The target was a STAS domain-containing protein from Micromonosporaceae.

Target sequence: MSAVQVEVTGELDLATAPALLEQVRTTLAGRPDAIVLDLTGVTFCDSSGINALVDAHTLAGAGGTTLRVTNPQRITRRALEITGVLPLLTGA

Starting nanobody, numbered sequentially along the chain: EVQLVESGGGLVQAGGSLRLSCVASGITISNNLLAWYRQPPGNERDWVATIVRKLTLYADSVKGRFTVSRDNAKNTLYLQMNSLEPEDTATYYCWDANSDIWGQGTLVTVSS

In silico complex, binder last:
Amino acid sequence: MSAVQVEVTGELDLATAPALLEQVRTTLAGRPDAIVLDLTGVTFCDSSGINALVDAHTLAGAGGTTLRVTNPQRITRRALEITGVLPLLTGA
Amino acid sequence: EVQLVESGGGLVQAGGSLRLSCVASGITISNNLLAWYRQPPGNERDWVATIVRKLTLYADSVKGRFTVSRDNAKNTLYLQMNSLEPEDTATYYCWDANSDIWGQGTLVTVSS
């Protein structure tokens, strides 16, 4: 079983979403069993950031890779909770 | 100005169905993260369902009975509620995460 950990830092928003998705695409080229996005360094996440995380989850799943997130900080965790997306991304 | 207006609530007997509508104005909702919440009498707002891209997500309590969808041509979010139970009695709100705007709510009462 192969799992690749990816550190995500800074803002997740409309401006940064393409870079996140490109990083996920690059990681998927190795055909891992799982990708874990470590959100410890994420300081801001709006609806465009959430859209990007959902897009990454869908992209990985299309190729059979499980994408999960870990360590969402308080504001990011709250945004994922109130949208109902948190269980999807944490596997709970 | 961005506005969300819910409608379709009312009184229905247990086992019945209702379809709620949430019409958006001032924004196009086709790519937005949209959610339904409900607030039972005397309680906090609880998450019900979310639509984001092609993905639909549901609270465990409504899974299999409720369906969220959107109609891009009408700029409208829907909640189809089937097999209604008295515990579904609440004011239902739509929420657009992109604009952080809530509707005013529509009351659903399910009688036993």
């Amino acid at each position: 079983m192969s799992a690749v950990q990816v550190e995500v830092t800074g803002e997740l928003d409309l401006a940064t979403a393409p870079a996140l998705l490109e990083q996920v695409r690059t990681t998927l080229a190795g055909r891992p069993d799982a990708i874990v996005l470590d959100l410890t360094g994420v300081t801001f996440c709006d609806s465009s950031g959430i859209n990007a995380l959902v897009d990454a989850h869908t992209l990985a799943g299309a190729g059979g890779t499980t994408l999960r997130v870990t360590n969402p900080q308080r504001i990011t965790r709250r945004a994922l909770e109130i949208t109902g997306v948190l269980p999807l991304l944490t596997g709970a | 100005e961005v506005q969300l207006v819910e409608s379709g609530g009312g009184l229905v007997q247990a086992g019945g169905s209702l379809r709620l509508s949430c019409v958006a104005s001032g924004i196009t909702i086709s790519n937005n993260l949209l959610a339904w919440y409900r607030q039972p009498p005397g309680n906090e707002r609880d998450w019900v369902a979310t639509i984001v891209r092609k993905l639909t997500l549901y609270a465990d309590s409504v899974k299999g009975r409720f369906t969220v969808s959107r109609d891009n041509a009408k700029n409208t979010l829907y909640l189809q509620m089937n097999s209604l139970e008295p515990e579904d009695t609440a004011t239902y709100y739509c929420w657009d995460a992109n604009s952080d705007i809530w509707g005013q709510g529509t009351l659903v009462t399910v009688s036993s």

Every structure and binding outcome described here came from computation rather than experiment.

## Candidate 1: Val52Thr

The predicted effect of Val52Thr on binding was neutral. In the binder's CDR2, Val52 had rested against Asn51 and Val54 of a target helix. Threonine, similarly branched but more polar, kept only the Val54 contact, while the binder's Lys54 gained one with target Asp55. Loss and gain may have balanced, and the starting design remained the current lead.

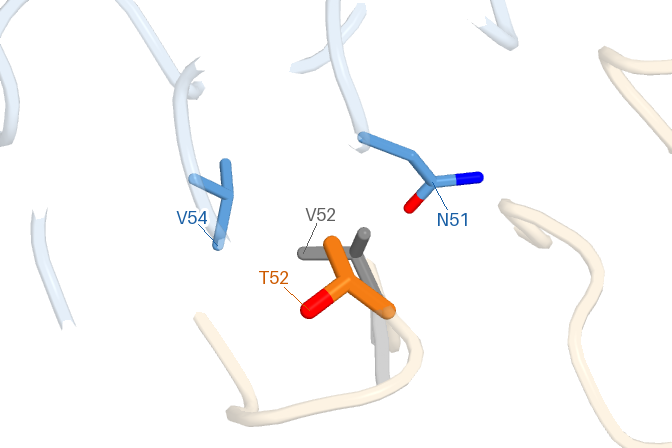
Val52Thr beside target Asn51 and Val54, with the old side chain in gray, the new one in orange and target residues in blue. Dashes in these pictures mark polar contacts in a single prediction; some don't hold up in repeat predictions, and the text doesn't count them.

## Candidate 2: Leu33Glu and Leu55Pro

Leu33Glu and Leu55Pro left the nanobody a much weaker binder in the prediction. Leu33 in CDR1 had covered target Ile50 and Thr83, while Leu55 in CDR2 had only grazed target Val54 and Leu88. The variant could not be placed reliably. Burying a charge against a largely nonpolar patch is costly, and proline restricts a loop's backbone, so either change could have been responsible.

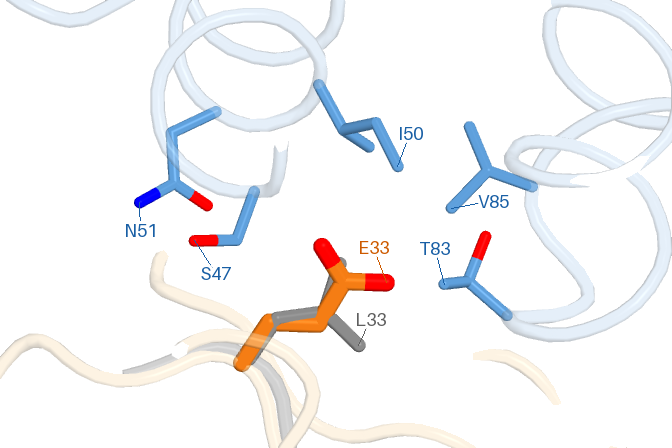
Leu33Glu, overlaid on the earlier design's pose, near target Ser47, Ile50, Asn51, Thr83 and Val85.

## Candidate 3: Asn32Arg and Asn98Asp

The variant with Asn32Arg and Asn98Asp was predicted to bind about as tightly as the current lead. Position 32 in CDR1 made no lasting target contact as either residue. In CDR3, Asp98 kept the hydrogen bond that Asn98 had made to target Ser47, as expected of a similarly sized acceptor. Neither substitution was carried forward.

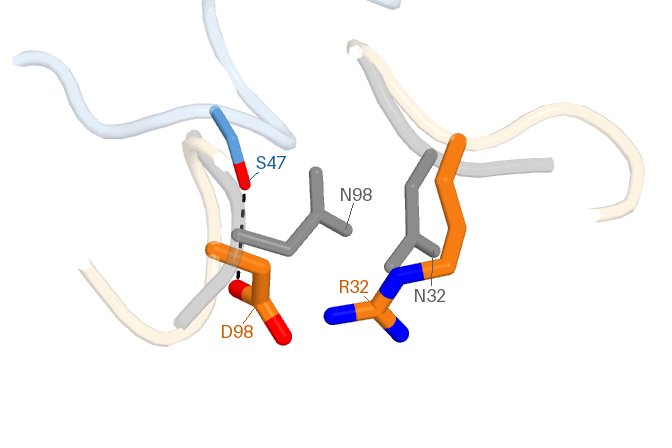
Asn98Asp and Asn32Arg, shown with target Ser47.

## Candidate 4: Ala97Gln

Introduced into the current lead, Ala97Gln greatly loosened predicted binding. The small Ala97 in CDR3 had just brushed target Ser47, and with glutamine no dependable binding arrangement emerged. There was probably too little room here for a long polar side chain.

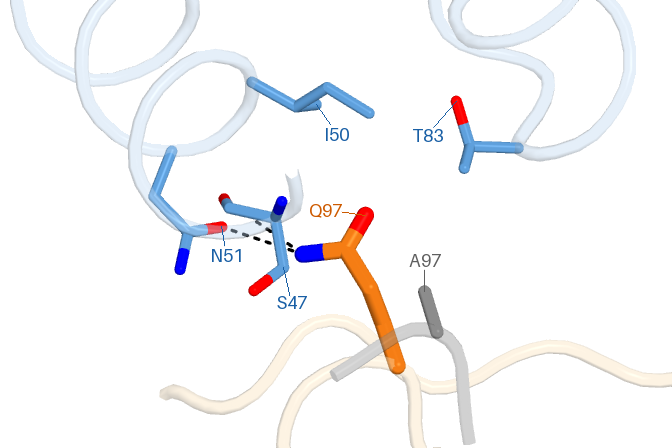
Ala97Gln among target Ser47, Ile50, Asn51 and Thr83.

## Candidate 5: Val52Asn

The computed effect of Val52Asn on binding was negative. Valine had lain against target Asn51 and Val54, whereas the asparagine variant's position on the target was uncertain. Since threonine had been tolerated, polarity alone was an unlikely explanation. Valine and threonine both branch at the beta carbon and carry a methyl group, features that asparagine lacks and that may have suited target Val54.

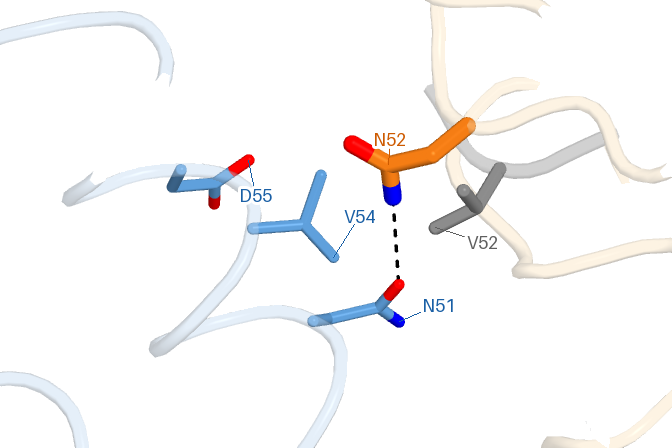
Val52Asn near target Asn51, Val54 and Asp55.

## Candidate 6: Asn31Asp and Asp100Gly

Asn31Asp and Asp100Gly made the nanobody a stronger predicted binder. Position 31 in CDR1 only skimmed target Asn51 before and after, and position 100 in CDR3 had no persistent target contact in either form. Elsewhere in the binder, framework Trp47 gained a contact with target Thr83, and Trp95 lost one with target Ile82. These shifts did not clearly explain the gain, and neither substitution could be credited alone. Both entered the new lead.

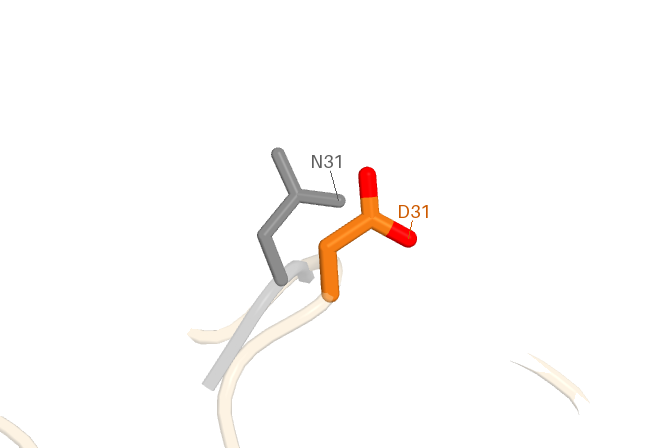
Asn31Asp, with no target residue near enough to be drawn.

## Candidate 7: Ala97Gly

The Ala97Gly variant was modelled as binding more tightly than the current lead. Like alanine, glycine made only glancing contact with target Ser47, so the contacts offered no explanation. Removing the methyl group may have eased crowding or freed the CDR3 backbone, which would fit the earlier result with glutamine. Gly97 was carried forward.

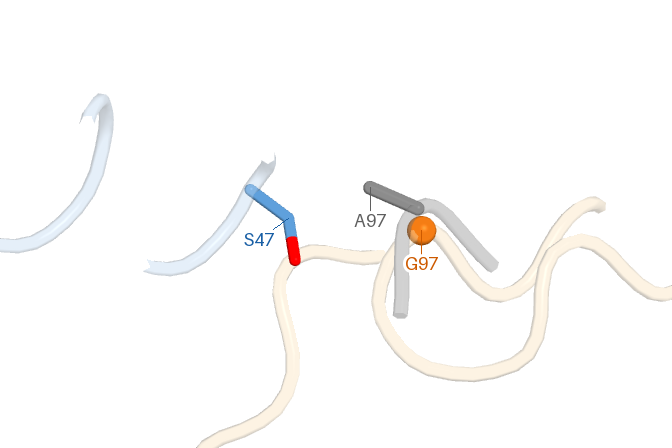
Ala97Gly beside target Ser47.

## Candidate 8: Arg53Glu and Gly97Leu

Built into the current lead, Arg53Glu and Gly97Leu sharply loosened predicted binding. Arg53 in CDR2 had lain along target Asn51 and formed a salt bridge with target Asp55, while Gly97 had sat at the edge of target Ser47. The variant had no trustworthy placement. Glutamate would have set a negative charge opposite Asp55, and leucine added bulk where glycine had been favored, so both plausibly contributed.

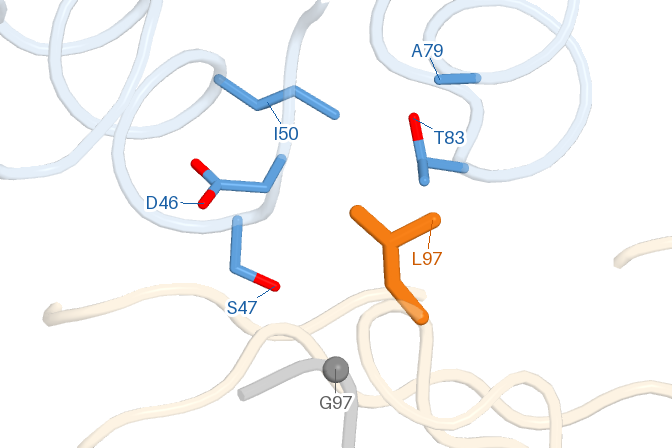
Gly97Leu near target Asp46, Ser47, Ile50, Ala79 and Thr83.

## Candidate 9: Val52Thr

The predicted effect of Val52Thr, now in a lead carrying Asp31, Gly97 and Gly100, was strongly positive. As before, threonine kept the contact with target Val54 and gave up the one with target Asn51, and the binder's Lys54 reached target Asp55. This time the binder's Asp31 and Arg53 also gained backbone hydrogen bonds with Asn51, although its Asn98 lost the bond to target Ser47.

The intervening substitutions may have let CDR1 and CDR2 settle differently around Asn51. A change that had been neutral in one background thus mattered greatly in another, and Thr52 joined the lead.

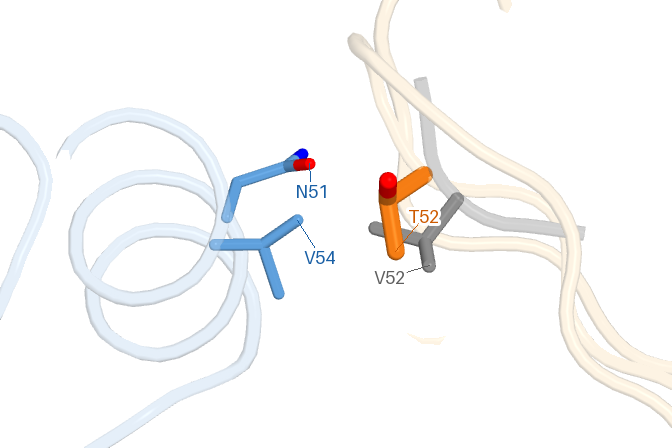
Val52Thr next to target Asn51 and Val54.

## Candidate 10: Arg53Tyr and Leu55Tyr

Arg53Tyr and Leu55Tyr left a far weaker binder in the prediction. In the current lead, Arg53 engaged target Asn51 and Asp55, and the binder's Leu55 now nestled against target Val54 and Leu88. With two tyrosines, the complex could not be modelled with confidence. Tyrosine could not supply the salt bridge, and the rings may have been too bulky, though the two effects were not separated.

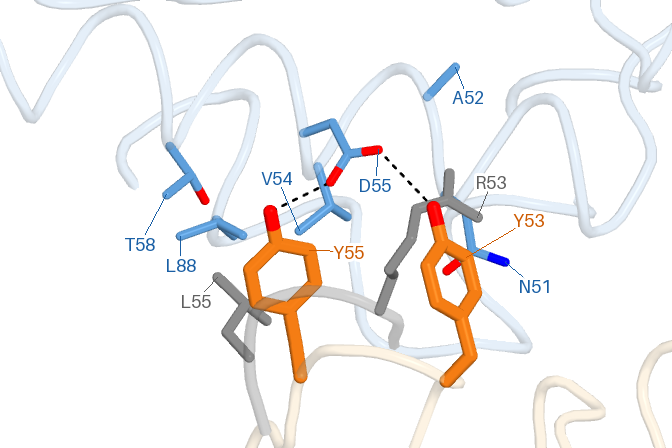
Leu55Tyr and Arg53Tyr with target Asn51, Ala52, Val54, Asp55, Thr58 and Leu88.

## Candidate 11: Asp31Arg and Gly97Ile

The variant with Asp31Arg and Gly97Ile was predicted to bind much less tightly than the current lead. There, Asp31 and Gly97 made backbone hydrogen bonds with target Asn51 and Ser47, respectively, and both bonds disappeared. Arg31 merely grazed those two target residues, while Ile97 pressed against target Ser47, Ala79 and Thr83.

The binder's Thr50, Trp95 and Asn98 gained contacts, but its Thr52, Lys54 and Leu55 lost theirs with target Val54, Thr58 and Leu88, respectively. One reading was that the larger side chains tilted the nanobody and lifted CDR2 away.

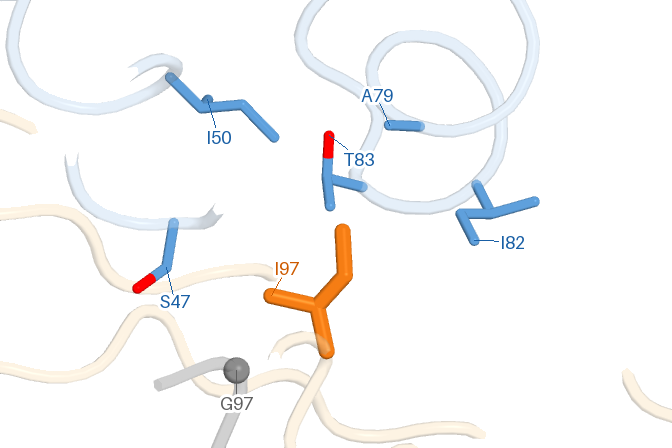
Gly97Ile among target Ser47, Ile50, Ala79, Ile82 and Thr83.

## Candidate 12: Leu33Ser and Arg53Leu

Engineered into the current lead, Leu33Ser and Arg53Leu severely weakened predicted binding. Leu33 had supplied nonpolar cover for target Ile50 and Thr83, and Arg53 had held target Asn51 and Asp55. No convincing pose replaced that arrangement. Serine was probably too small and polar for the first role, and leucine had no charge for the second, but their shares of the loss were unknown.

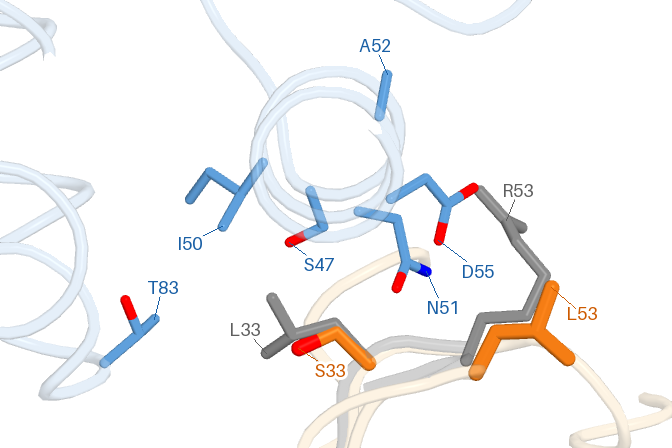
Leu33Ser and Arg53Leu, overlaid on the earlier design's pose, with target Ser47, Ile50, Asn51, Ala52, Asp55 and Thr83.

## Candidate 13: Thr52Asp and Lys54Arg

The computed effect of Thr52Asp and Lys54Arg was strongly negative. Thr52 had touched target Val54, and the binder's Lys54 had stretched across target Asp55 and Thr58. The variant's binding mode was unresolved. Arginine preserved the positive charge, whereas aspartate brought an asparagine-like shape and a negative charge to a hydrophobic neighbor. That made aspartate the likelier cause, although it was not tested alone.

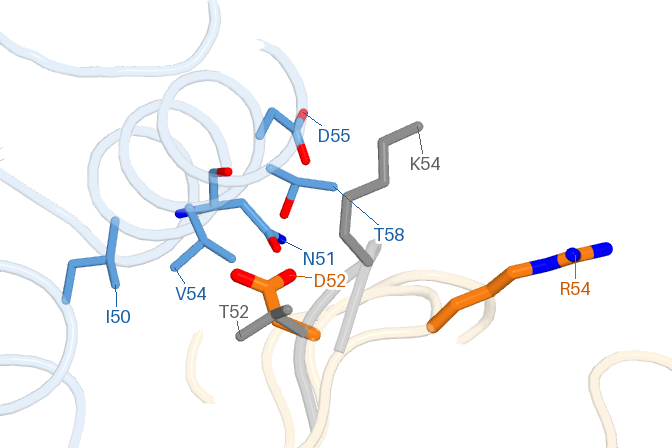
Thr52Asp and Lys54Arg, overlaid on the earlier design's pose, with target Ile50, Asn51, Val54, Asp55 and Thr58.

## Candidate 14: Gly97Leu

Gly97Leu by itself made the nanobody a weaker predicted binder. Leucine traded glycine's backbone hydrogen bond with target Ser47 for contact with target Thr83. The binder's Leu33 gained a backbone bond with Ser47, and its Thr50 and Trp95 gained contacts with target Thr83 and Ile82. However, its Asp31, Thr52 and Lys54 let go of target Asn51, Val54 and Thr58, respectively. The resemblance to the isoleucine variant suggested that bulk at position 97 was enough to shift the binder unfavorably.

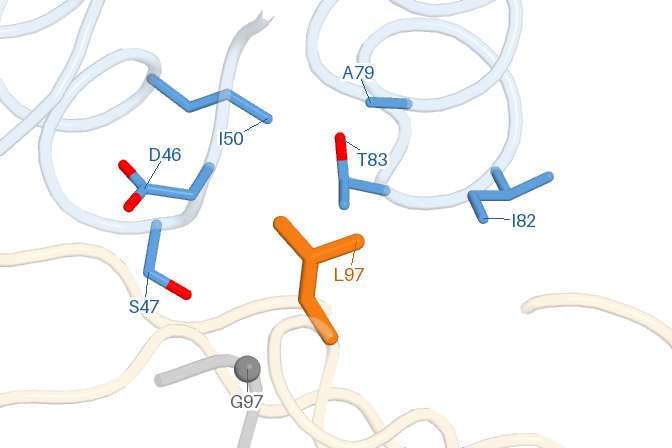
Gly97Leu with target Asp46, Ser47, Ile50, Ala79, Ile82 and Thr83.

## Candidate 15: Lys54Asn

The Lys54Asn variant was expected to bind less tightly than the current lead. Lysine had lain against target Asp55 and Thr58, and asparagine hydrogen-bonded to both while staying in contact with Thr58. The new bonds apparently did not make up for losing a long, positive side chain beside an acidic residue. Exposed hydrogen bonds often add little because they replace bonds to water.

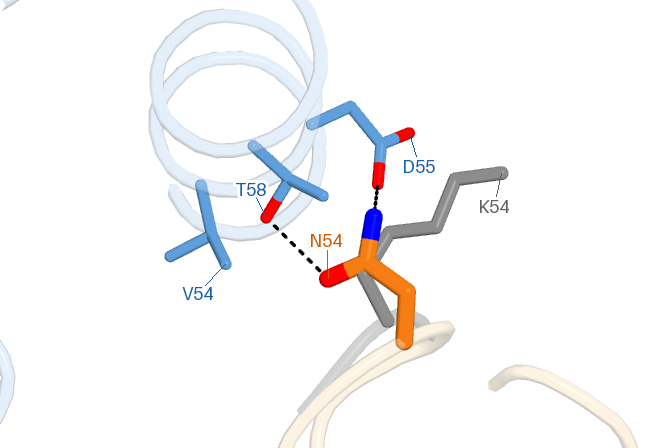
Lys54Asn near target Val54, Asp55 and Thr58.

## Candidate 16: Trp95Leu

Introduced into the current lead, Trp95Leu greatly loosened modelled binding. Trp95 in CDR3 had leaned on target Thr83, and the leucine variant could not be positioned with any certainty. Hydrophobicity alone seemed insufficient. The broad indole ring may have filled space or supported neighboring binder residues in a way that leucine could not.

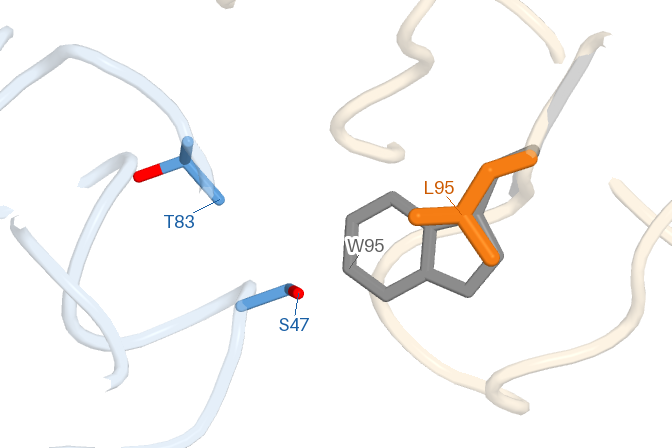
Trp95Leu, overlaid on the earlier design's pose, with target Ser47 and Thr83.

## Candidate 17: Arg53Val and Leu55Val

The predicted effect of Arg53Val and Leu55Val was strongly negative. Val53 kept none of arginine's contacts with target Asn51 and Asp55, and Val55 still reached target Val54 but no longer Leu88. The binder's Asp31 and Thr52 also lost their hold on target Asn51 and Val54, though its Asn98 regained the bond to target Ser47. Shortening both side chains appeared to undo much of CDR2's grip, and the lead stayed unchanged.

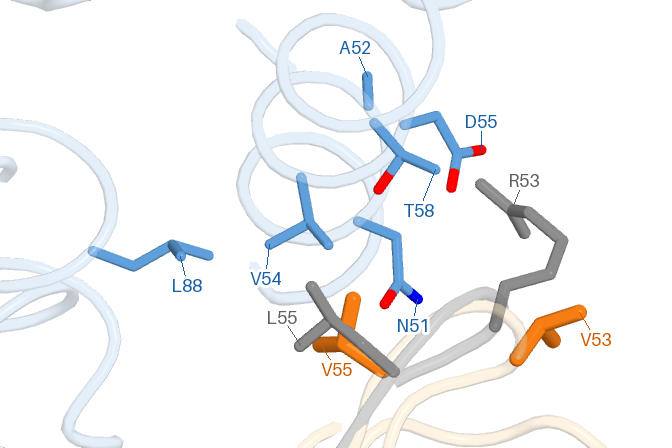
Leu55Val and Arg53Val with target Asn51, Ala52, Val54, Asp55, Thr58 and Leu88.

## The final design and the target's preferences

The best design was candidate 9, carrying Asn31Asp, Val52Thr, Ala97Gly and Asp100Gly. It was predicted to bind far better than the starting nanobody, with a confidently modelled interface.

Final sequence: EVQLVESGGGLVQAGGSLRLSCVASGITISDNLLAWYRQPPGNERDWVATITRKLTLYADSVKGRFTVSRDNAKNTLYLQMNSLEPEDTATYYCWDGNSGIWGQGTLVTVSS

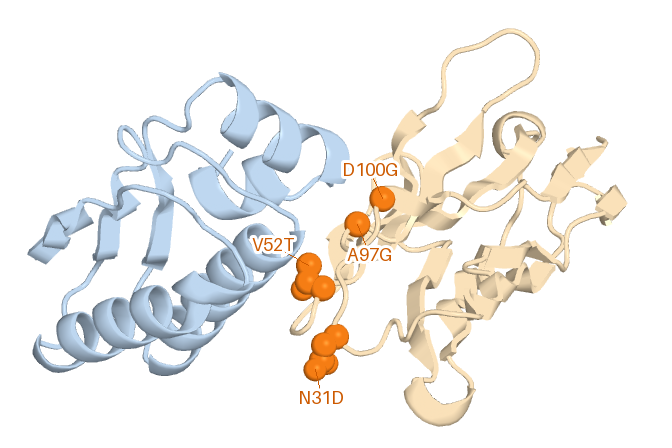
The whole final complex, with the target in pale blue, the binder in pale orange and side chains that differ from the start as orange spheres.

Along the target helix from Ser47 to Thr58, the predictions favored glycine at binder position 97, a small beta-branched residue at 52, preferably threonine in the final background, and lysine over asparagine at 54. Arg53 supplied the salt bridge to target Asp55 and, with Asp31, backbone hydrogen bonds to target Asn51. Asp31 was favored only as a pair with Gly100.

On the target's more nonpolar surface, the predictions favored Trp95 against Thr83, Leu33 against Ile50 and Thr83, and Leu55 against Val54 and Leu88. Every variant replacing binder Leu33, Arg53 or Leu55 fared far worse, but each had a second substitution, so their individual importance remained an inference. The binder's Tyr37 and Thr50 hydrogen-bonded to the backbone of target Ile82 and Thr83, while its Trp47 and Leu57 covered the stretch from Thr83 to Val85. These four were never varied.

The predictions argued against bulk at binder position 97, asparagine and probably aspartate at 52, shrinking Trp95 to leucine, and removing positive charge opposite target Asp55. They did not favor new contacts that came at the expense of CDR2's fit against the helix.